Interviewer: The target is methylmalonyl-CoA epimerase from Calditrichota, with this sequence: MLKKIDHIGIAVENLDDIIRTLQDGFGLLPNFKENIPDQLFRVAVYTLGESVVEYLEPTSPDSGVARFINDGKNRLHHIAFRVDNLSETLKSLKEKGFQLIDEKPKDGASGKKVAFLHPKSFNGILIELCEYPFDDKE

The starting design is a nanobody: QVQLQESGGGLVQAGGSLRLSCAASGSLSRFYDLGWYRQAPGKQRELVAVIIGTKPRYADSVKGRFTISRDNAKNTVYLQMDSLRPEDTAVYYCNAGRPAFPDQQYWGQGTQVTVSS

Backbone model:
Amino acid sequence: MLKKIDHIGIAVENLDDIIRTLQDGFGLLPNFKENIPDQLFRVAVYTLGESVVEYLEPTSPDSGVARFINDGKNRLHHIAFRVDNLSETLKSLKEKGFQLIDEKPKDGASGKKVAFLHPKSFNGILIELCEYPFDDKE
Amino acid sequence: QVQLQESGGGLVQAGGSLRLSCAASGSLSRFYDLGWYRQAPGKQRELVAVIIGTKPRYADSVKGRFTISRDNAKNTVYLQMDSLRPEDTAVYYCNAGRPAFPDQQYWGQGTQVTVSS
Repeated sequence: MLKKIDHIGIAVENLDDIIRTLQDGFGLLPNFKENIPDQLFRVAVYTLGESVVEYLEPTSPDSGVARFINDGKNRLHHIAFRVDNLSETLKSLKEKGFQLIDEKPKDGASGKKVAFLHPKSFNGILIELCEYPFDDKE
Repeated sequence: QVQLQESGGGLVQAGGSLRLSCAASGSLSRFYDLGWYRQAPGKQRELVAVIIGTKPRYADSVKGRFTISRDNAKNTVYLQMDSLRPEDTAVYYCNAGRPAFPDQQYWGQGTQVTVSS
């Protein structure tokens, strides 16, 4: 069902402070930084071996990211997991009474399919599920 | 911002080979998913091959015949097409996508591949 963690997103108040801290502490620089103006945040992406961590700074109080840190503390925004069959996984979760944000898969970039699960059914944690194209096993 | 330009298409006999190239105007970091799509007349565009992270993945219809690769030093992605069949005839498109941001993708203009029997 779940295969692996695809990536982790962390909501932060100040992206430059995060970048400076990781550089000072570990000599680590982001692989890239980018503004995402349509969704009102900036992102710094770190690849560490096979793992990806994204740090998200809201650029407006209206950002969906901003509600995660409205108390001034950095915290987890979401965890994304890979699945073999997103449609079947969503159907199974719905039949078990889990609340979904996306009841059907949405098309993502590069042939991926994605869906968010509702935090109310997952202990307040925002979960994303990803199905990769042509992925039948590792 | 990335702009993509395909080349290497043309007319080839069945059983032949072509190598498509896709040159990028921006840096092709490993954080873009890189792919080749094709669209035959009257059909929807379909994914043929993609590199997600470092791992290539292929549609069953091309597995074993096509090879996708990237050369970061030349800022180029390739599709080696061997043992071509008439059903491979299509316009081939290069794509670079961002995994976390589905609406942020870049497409090339397309290059025609025609495989005659």

How does it sit on the target?

Designer: Every structure and outcome here is a computed prediction, untested by experiment. Numbering runs sequentially along each chain, with no antibody scheme. In the binder's CDR1, F31 rests on target N31, F32 and T47, while D33 forms a salt bridge with target K112. CDR2 covers the target's Y132 to F134 loop, helped by framework L47. In CDR3, R98 pairs with target E34, and F101 lies against target I36, F41 and V43.

Interviewer: Does V50L with A100R give stronger binding than the start?

Designer: No, predicted binding weakens. Binder V50 originally rests on target S110, and A100 grazes target E54. The variant has no reliable pose, so its contacts can't be read. Either larger side chain might crowd the interface. The start remains the baseline.

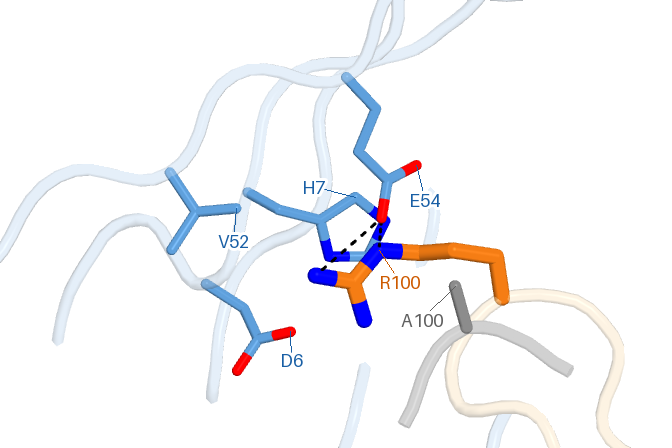
A100R near target D6, H7, V52 and E54, with the old side chain gray, the new one orange and target residues blue. Throughout, dashed lines are the polar contacts of just the one model drawn; the discussion ignores those that don't recur across predictions.

Interviewer: Is the Y32F and Y58S variant an improvement?

Designer: Yes, a predicted improvement, and it becomes the baseline. Binder Y32 has no consistent contact, whereas the less polar phenylalanine settles against target T47, E50 and V52. Position 58 skims target F134 either way, and serine also skims E138. Nearby, binder R30 takes over from F31 against target F32. This variant can't separate the two mutations' effects.

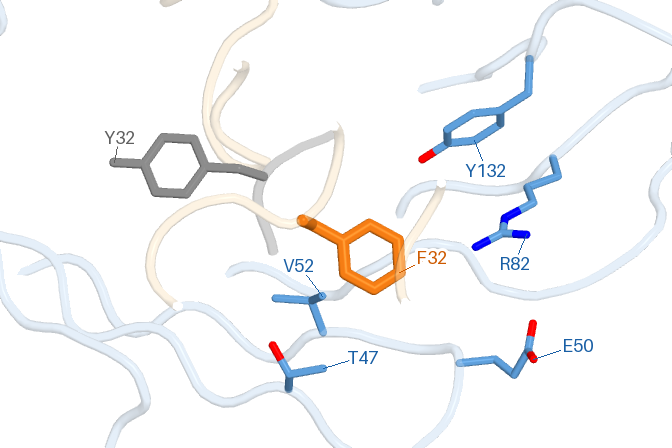
Y32F near target T47, E50 and V52, with the old binder laid onto the new pose.

Interviewer: Tell me if P99V with F101L compromises binding.

Designer: It doesn't; it strengthens modelled binding, and both mutations carry forward. Binder P99 touches target V52 and makes a backbone hydrogen bond to H7, while valine only brushes E54. Position 101 moves from target F41 to I36 and Q39, and binder A100 picks up F41. Replacing a rigid proline and a bulky ring may let CDR3 settle differently.

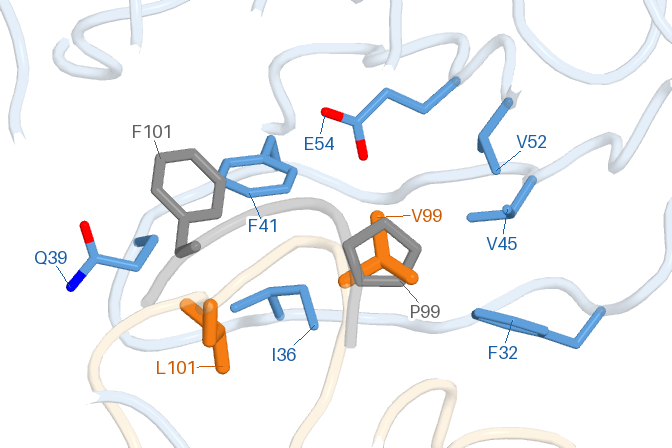
P99V and F101L among target I36, Q39, F41, V52 and E54.

Interviewer: Is R30D with Q105I harmful or helpful?

Designer: Harmful, by the prediction. Position 30 grazes target F32 before and after, but aspartate brings negative charge toward target E34. Binder I105 still lies on target G108 and A109, yet can't make glutamine's hydrogen bond to the G108 backbone. The salt bridge from binder D103 to target K106 also goes. Either mutation could be responsible.

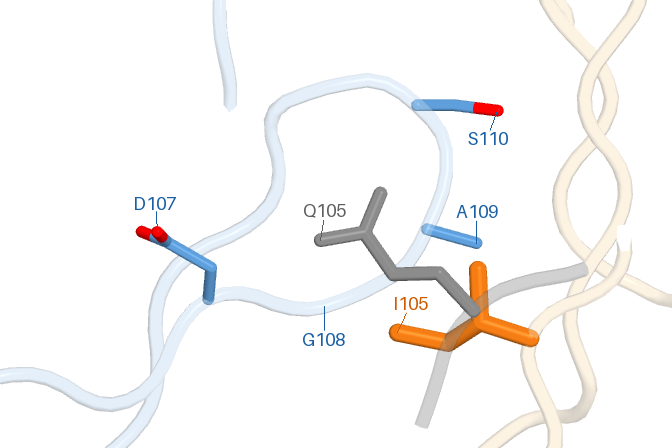
Q105I beside target D107, G108, A109 and S110.

Interviewer: Does S58Y bring stronger binding than the baseline?

Designer: No, computed binding weakens, so serine stays. Both residues make only glancing contact with target F134. With tyrosine, binder I52 gains target K112 and binder N95 loses target A109. This reversal isolates a preference for serine, though the contacts don't clearly explain it.

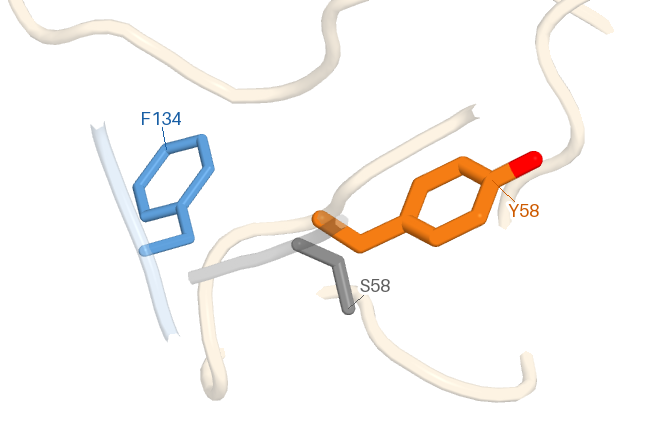
S58Y beside target F134.

Interviewer: Is the binder's F32R variant an improvement over the baseline?

Designer: Yes, it's predicted to be, and it becomes the new baseline. Arginine keeps phenylalanine's contact with target V52, and adds a salt bridge to target D6 and a hydrogen bond to its backbone. Its long hydrocarbon stem can pack while its charged tip reaches the acid, which seems to outweigh having the target's positive R82 close by. Binder P102 also gains target F116.

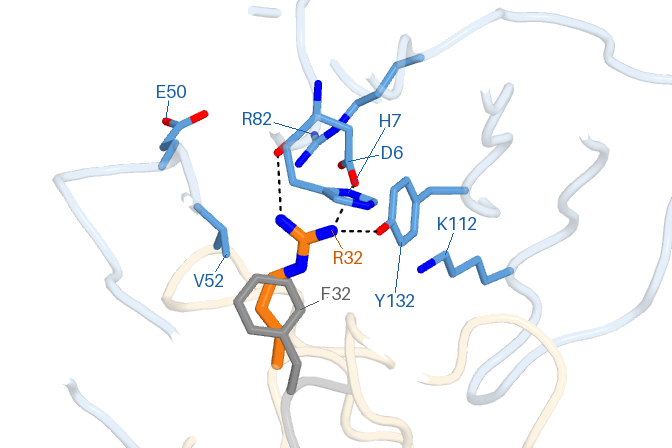
F32R among target D6, H7, E50, V52 and R82.

Interviewer: Tell me if R57Y with N95P compromises binding.

Designer: Yes, predicted binding is severely compromised. In the baseline, binder R57 pairs with target D136, lies on F134 and hydrogen-bonds to the P133 backbone. Binder N95 hydrogen-bonds to the side chain and backbone of target S110. The variant can't be placed with confidence. Tyrosine lacks the charge and proline lacks the hydrogen-bond donors, so either loss could matter.

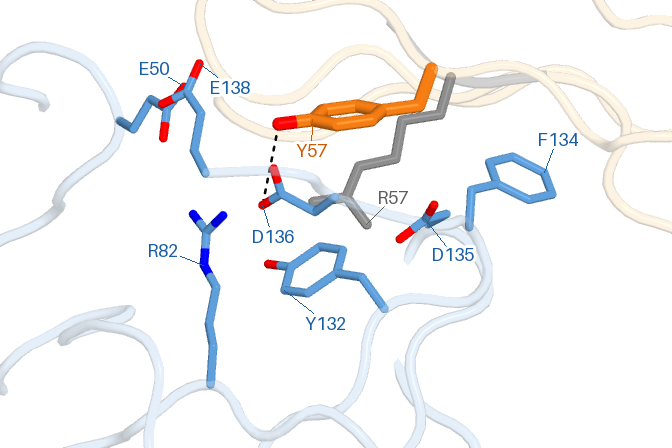
R57Y near target R82, Y132, F134 and D136.

Interviewer: Is R32Y with S58N harmful or helpful?

Designer: Apparently harmful, as modelled. Tyrosine keeps target V52 but gives up both links to D6. Asparagine, like serine, just skims target F134, and binder N95 loses a hydrogen bond to target S110. Losing D6 is a plausible cause, but position 58 has already mattered without much contact.

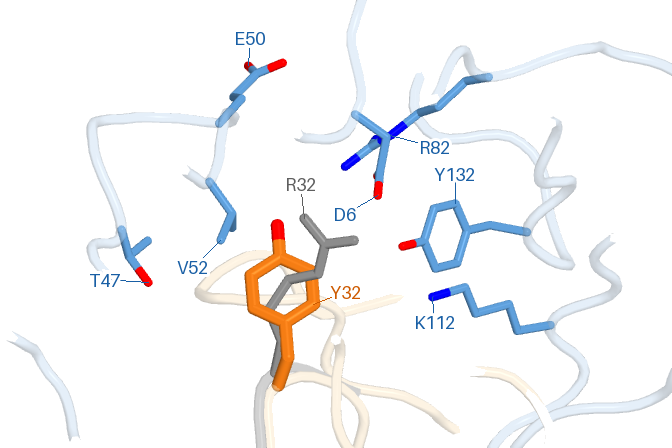
R32Y near target D6, E50, V52 and R82.

Interviewer: Does R32Y with L101F produce stronger binding?

Designer: No, expected binding weakens sharply. Tyrosine again loses target D6, though here it hydrogen-bonds to the E50 backbone. Binder F101 keeps target I36 but trades Q39 for F41, and binder P102 leaves target F116. The steeper drop than with S58N suggests leucine suits position 101 better, although L101F isn't isolated.

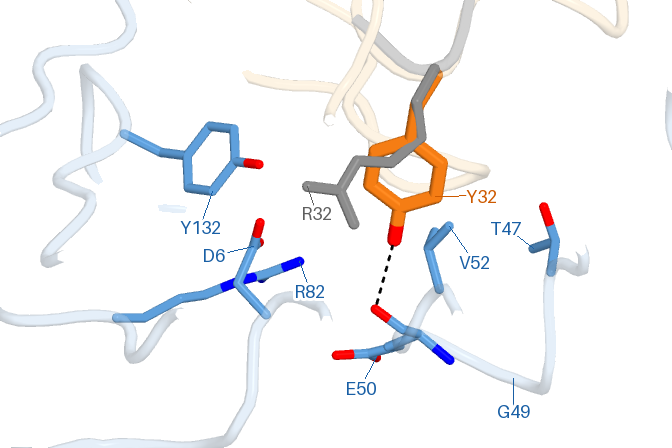
R32Y near target D6, G49, E50 and V52.

Interviewer: Is the A100V variant an improvement?

Designer: No, it's a predicted step backward. Alanine fits against target F41 and V43, with its backbone hydrogen-bonded to target E54. Valine adds target I36 but loses that bond, and the binder's V99, L101 and P102 lose target H7, Q39 and F116, respectively. The branched side chain probably nudges the loop out of place.

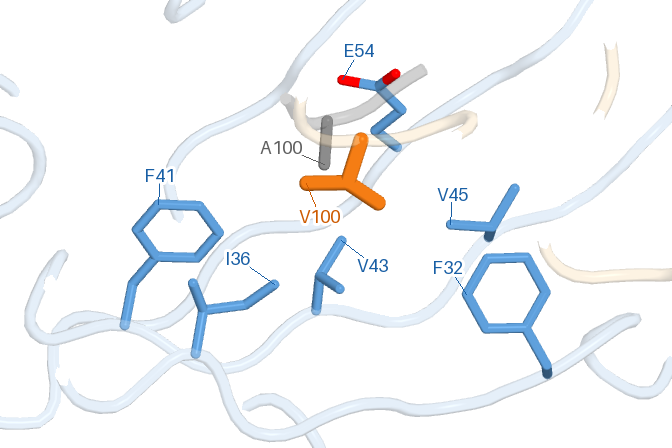
A100V among target I36, F41, V43 and E54.

Interviewer: Tell me if D33M compromises binding.

Designer: Yes, computed binding is badly compromised. Aspartate forms a salt bridge with target K112. Methionine spreads over target A109, S110, K112 and Y132, but has no charge to offer the lysine. Binder R32 also loses its hydrogen bond to the target's D6 backbone. The extra packing seems a poor substitute for these polar links.

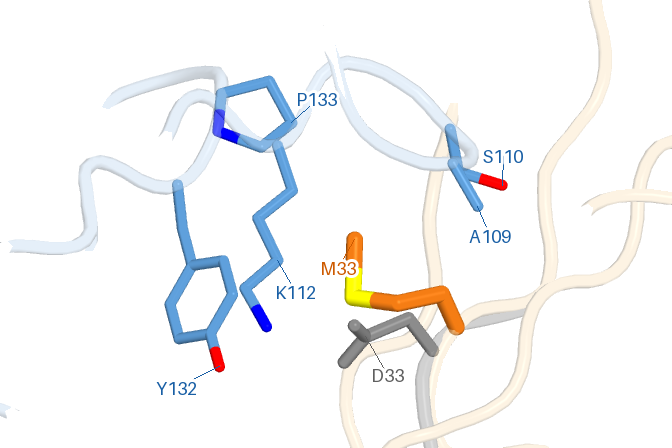
D33M among target A109, S110, K112 and Y132.

Interviewer: Is R32Q with V50Y harmful or helpful?

Designer: Harmful, the prediction suggests. Glutamine, shorter and neutral, loses target D6 and hardly reaches V52. Binder Y50 keeps valine's contacts with target S110, P133 and F134, adding Y132 and a hydrogen bond to the P133 backbone. However, binder R57 loses its own bond to that backbone, so the gain may be only an exchange. The blame can't be divided.

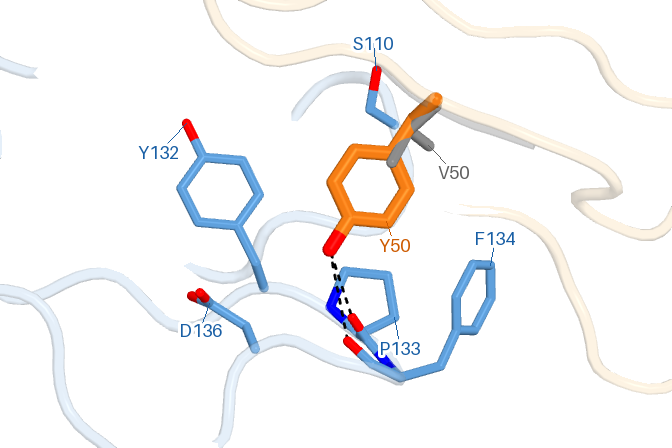
V50Y among target S110, Y132, P133 and F134.

Interviewer: Does R30S give stronger binding than the baseline?

Designer: No, modelled binding weakens. Arginine lies against target F32, while serine touches target N31 instead. In CDR3, A100 loses target F41 and L101 loses target I36. A long side chain on that aromatic ring may help set the angle of the whole binder.

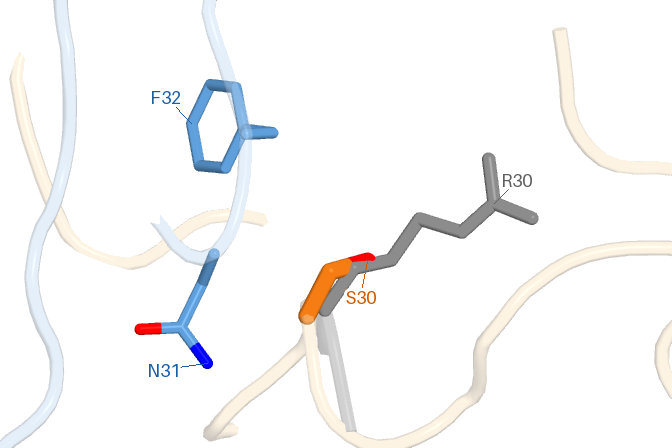
R30S beside target N31 and F32, with the old binder laid onto the new pose.

Interviewer: Is the R32G and D103P variant an improvement?

Designer: No, it's predicted to be a large step backward. Glycine gives up target D6 and V52. Proline loses the salt bridge from binder D103 to target K106 and merely brushes V114. Both mutations remove a charge pair and alter backbone flexibility, so both may contribute.

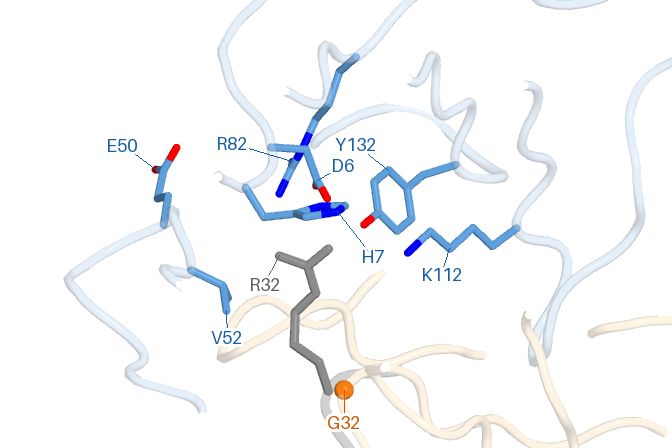
R32G near target D6, H7, V52 and R82.

Interviewer: Tell me if R30Y with R57I compromises binding.

Designer: Yes, expected binding suffers greatly. Tyrosine retains arginine's contact with target F32. Isoleucine keeps target F134, but loses the D136 salt bridge and the hydrogen bond to the P133 backbone. That points toward position 57, without clearing R30Y.

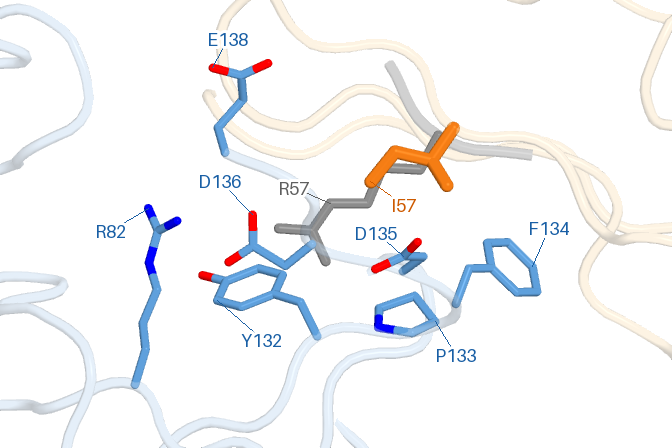
R57I near target R82, P133, F134 and D136.

Interviewer: Which design comes out best overall?

Designer: The baseline established by F32R, with this sequence: QVQLQESGGGLVQAGGSLRLSCAASGSLSRFRDLGWYRQAPGKQRELVAVIIGTKPRSADSVKGRFTISRDNAKNTVYLQMDSLRPEDTAVYYCNAGRVALPDQQYWGQGTQVTVSS

Relative to the start, it carries Y32R, Y58S, P99V and F101L. Its predicted binding is far better, with moderate confidence in the modelled interface.

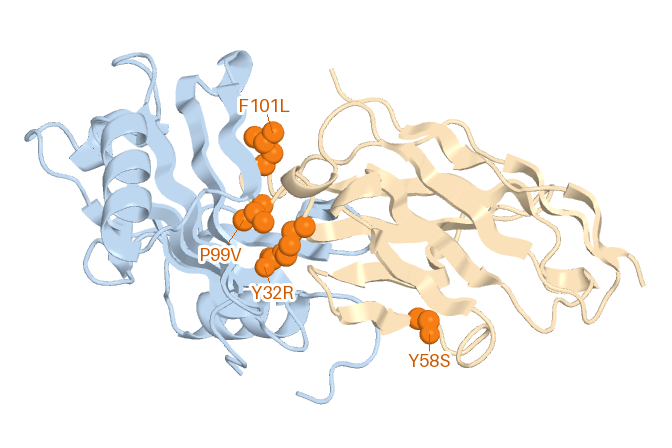
The final complex, with the target pale blue, the binder pale orange and side chains that differ from the start as orange spheres.

Interviewer: So what does this target want from a binder?

Designer: The predictions favor matched charges alongside compact hydrophobic packing. Single mutations support arginine at binder position 32 for target D6 and V52, aspartate at 33 for target K112, and arginine over serine at 30 for target F32. They also support a small alanine at 100 against target F41 and V43, and serine over tyrosine at 58.

Paired mutations give less certain support to binder V99 against target H7 and V52, and L101 against target I36 and Q39. The same goes for R57 pairing with target D136, D103 pairing with target K106, and N95 hydrogen-bonding to target S110.

The predictions argue against neutralizing those salt bridges or enlarging position 100, and possibly position 50. A side chain that touches more of this target can still lower predicted binding when it costs a charge pair or a backbone hydrogen bond.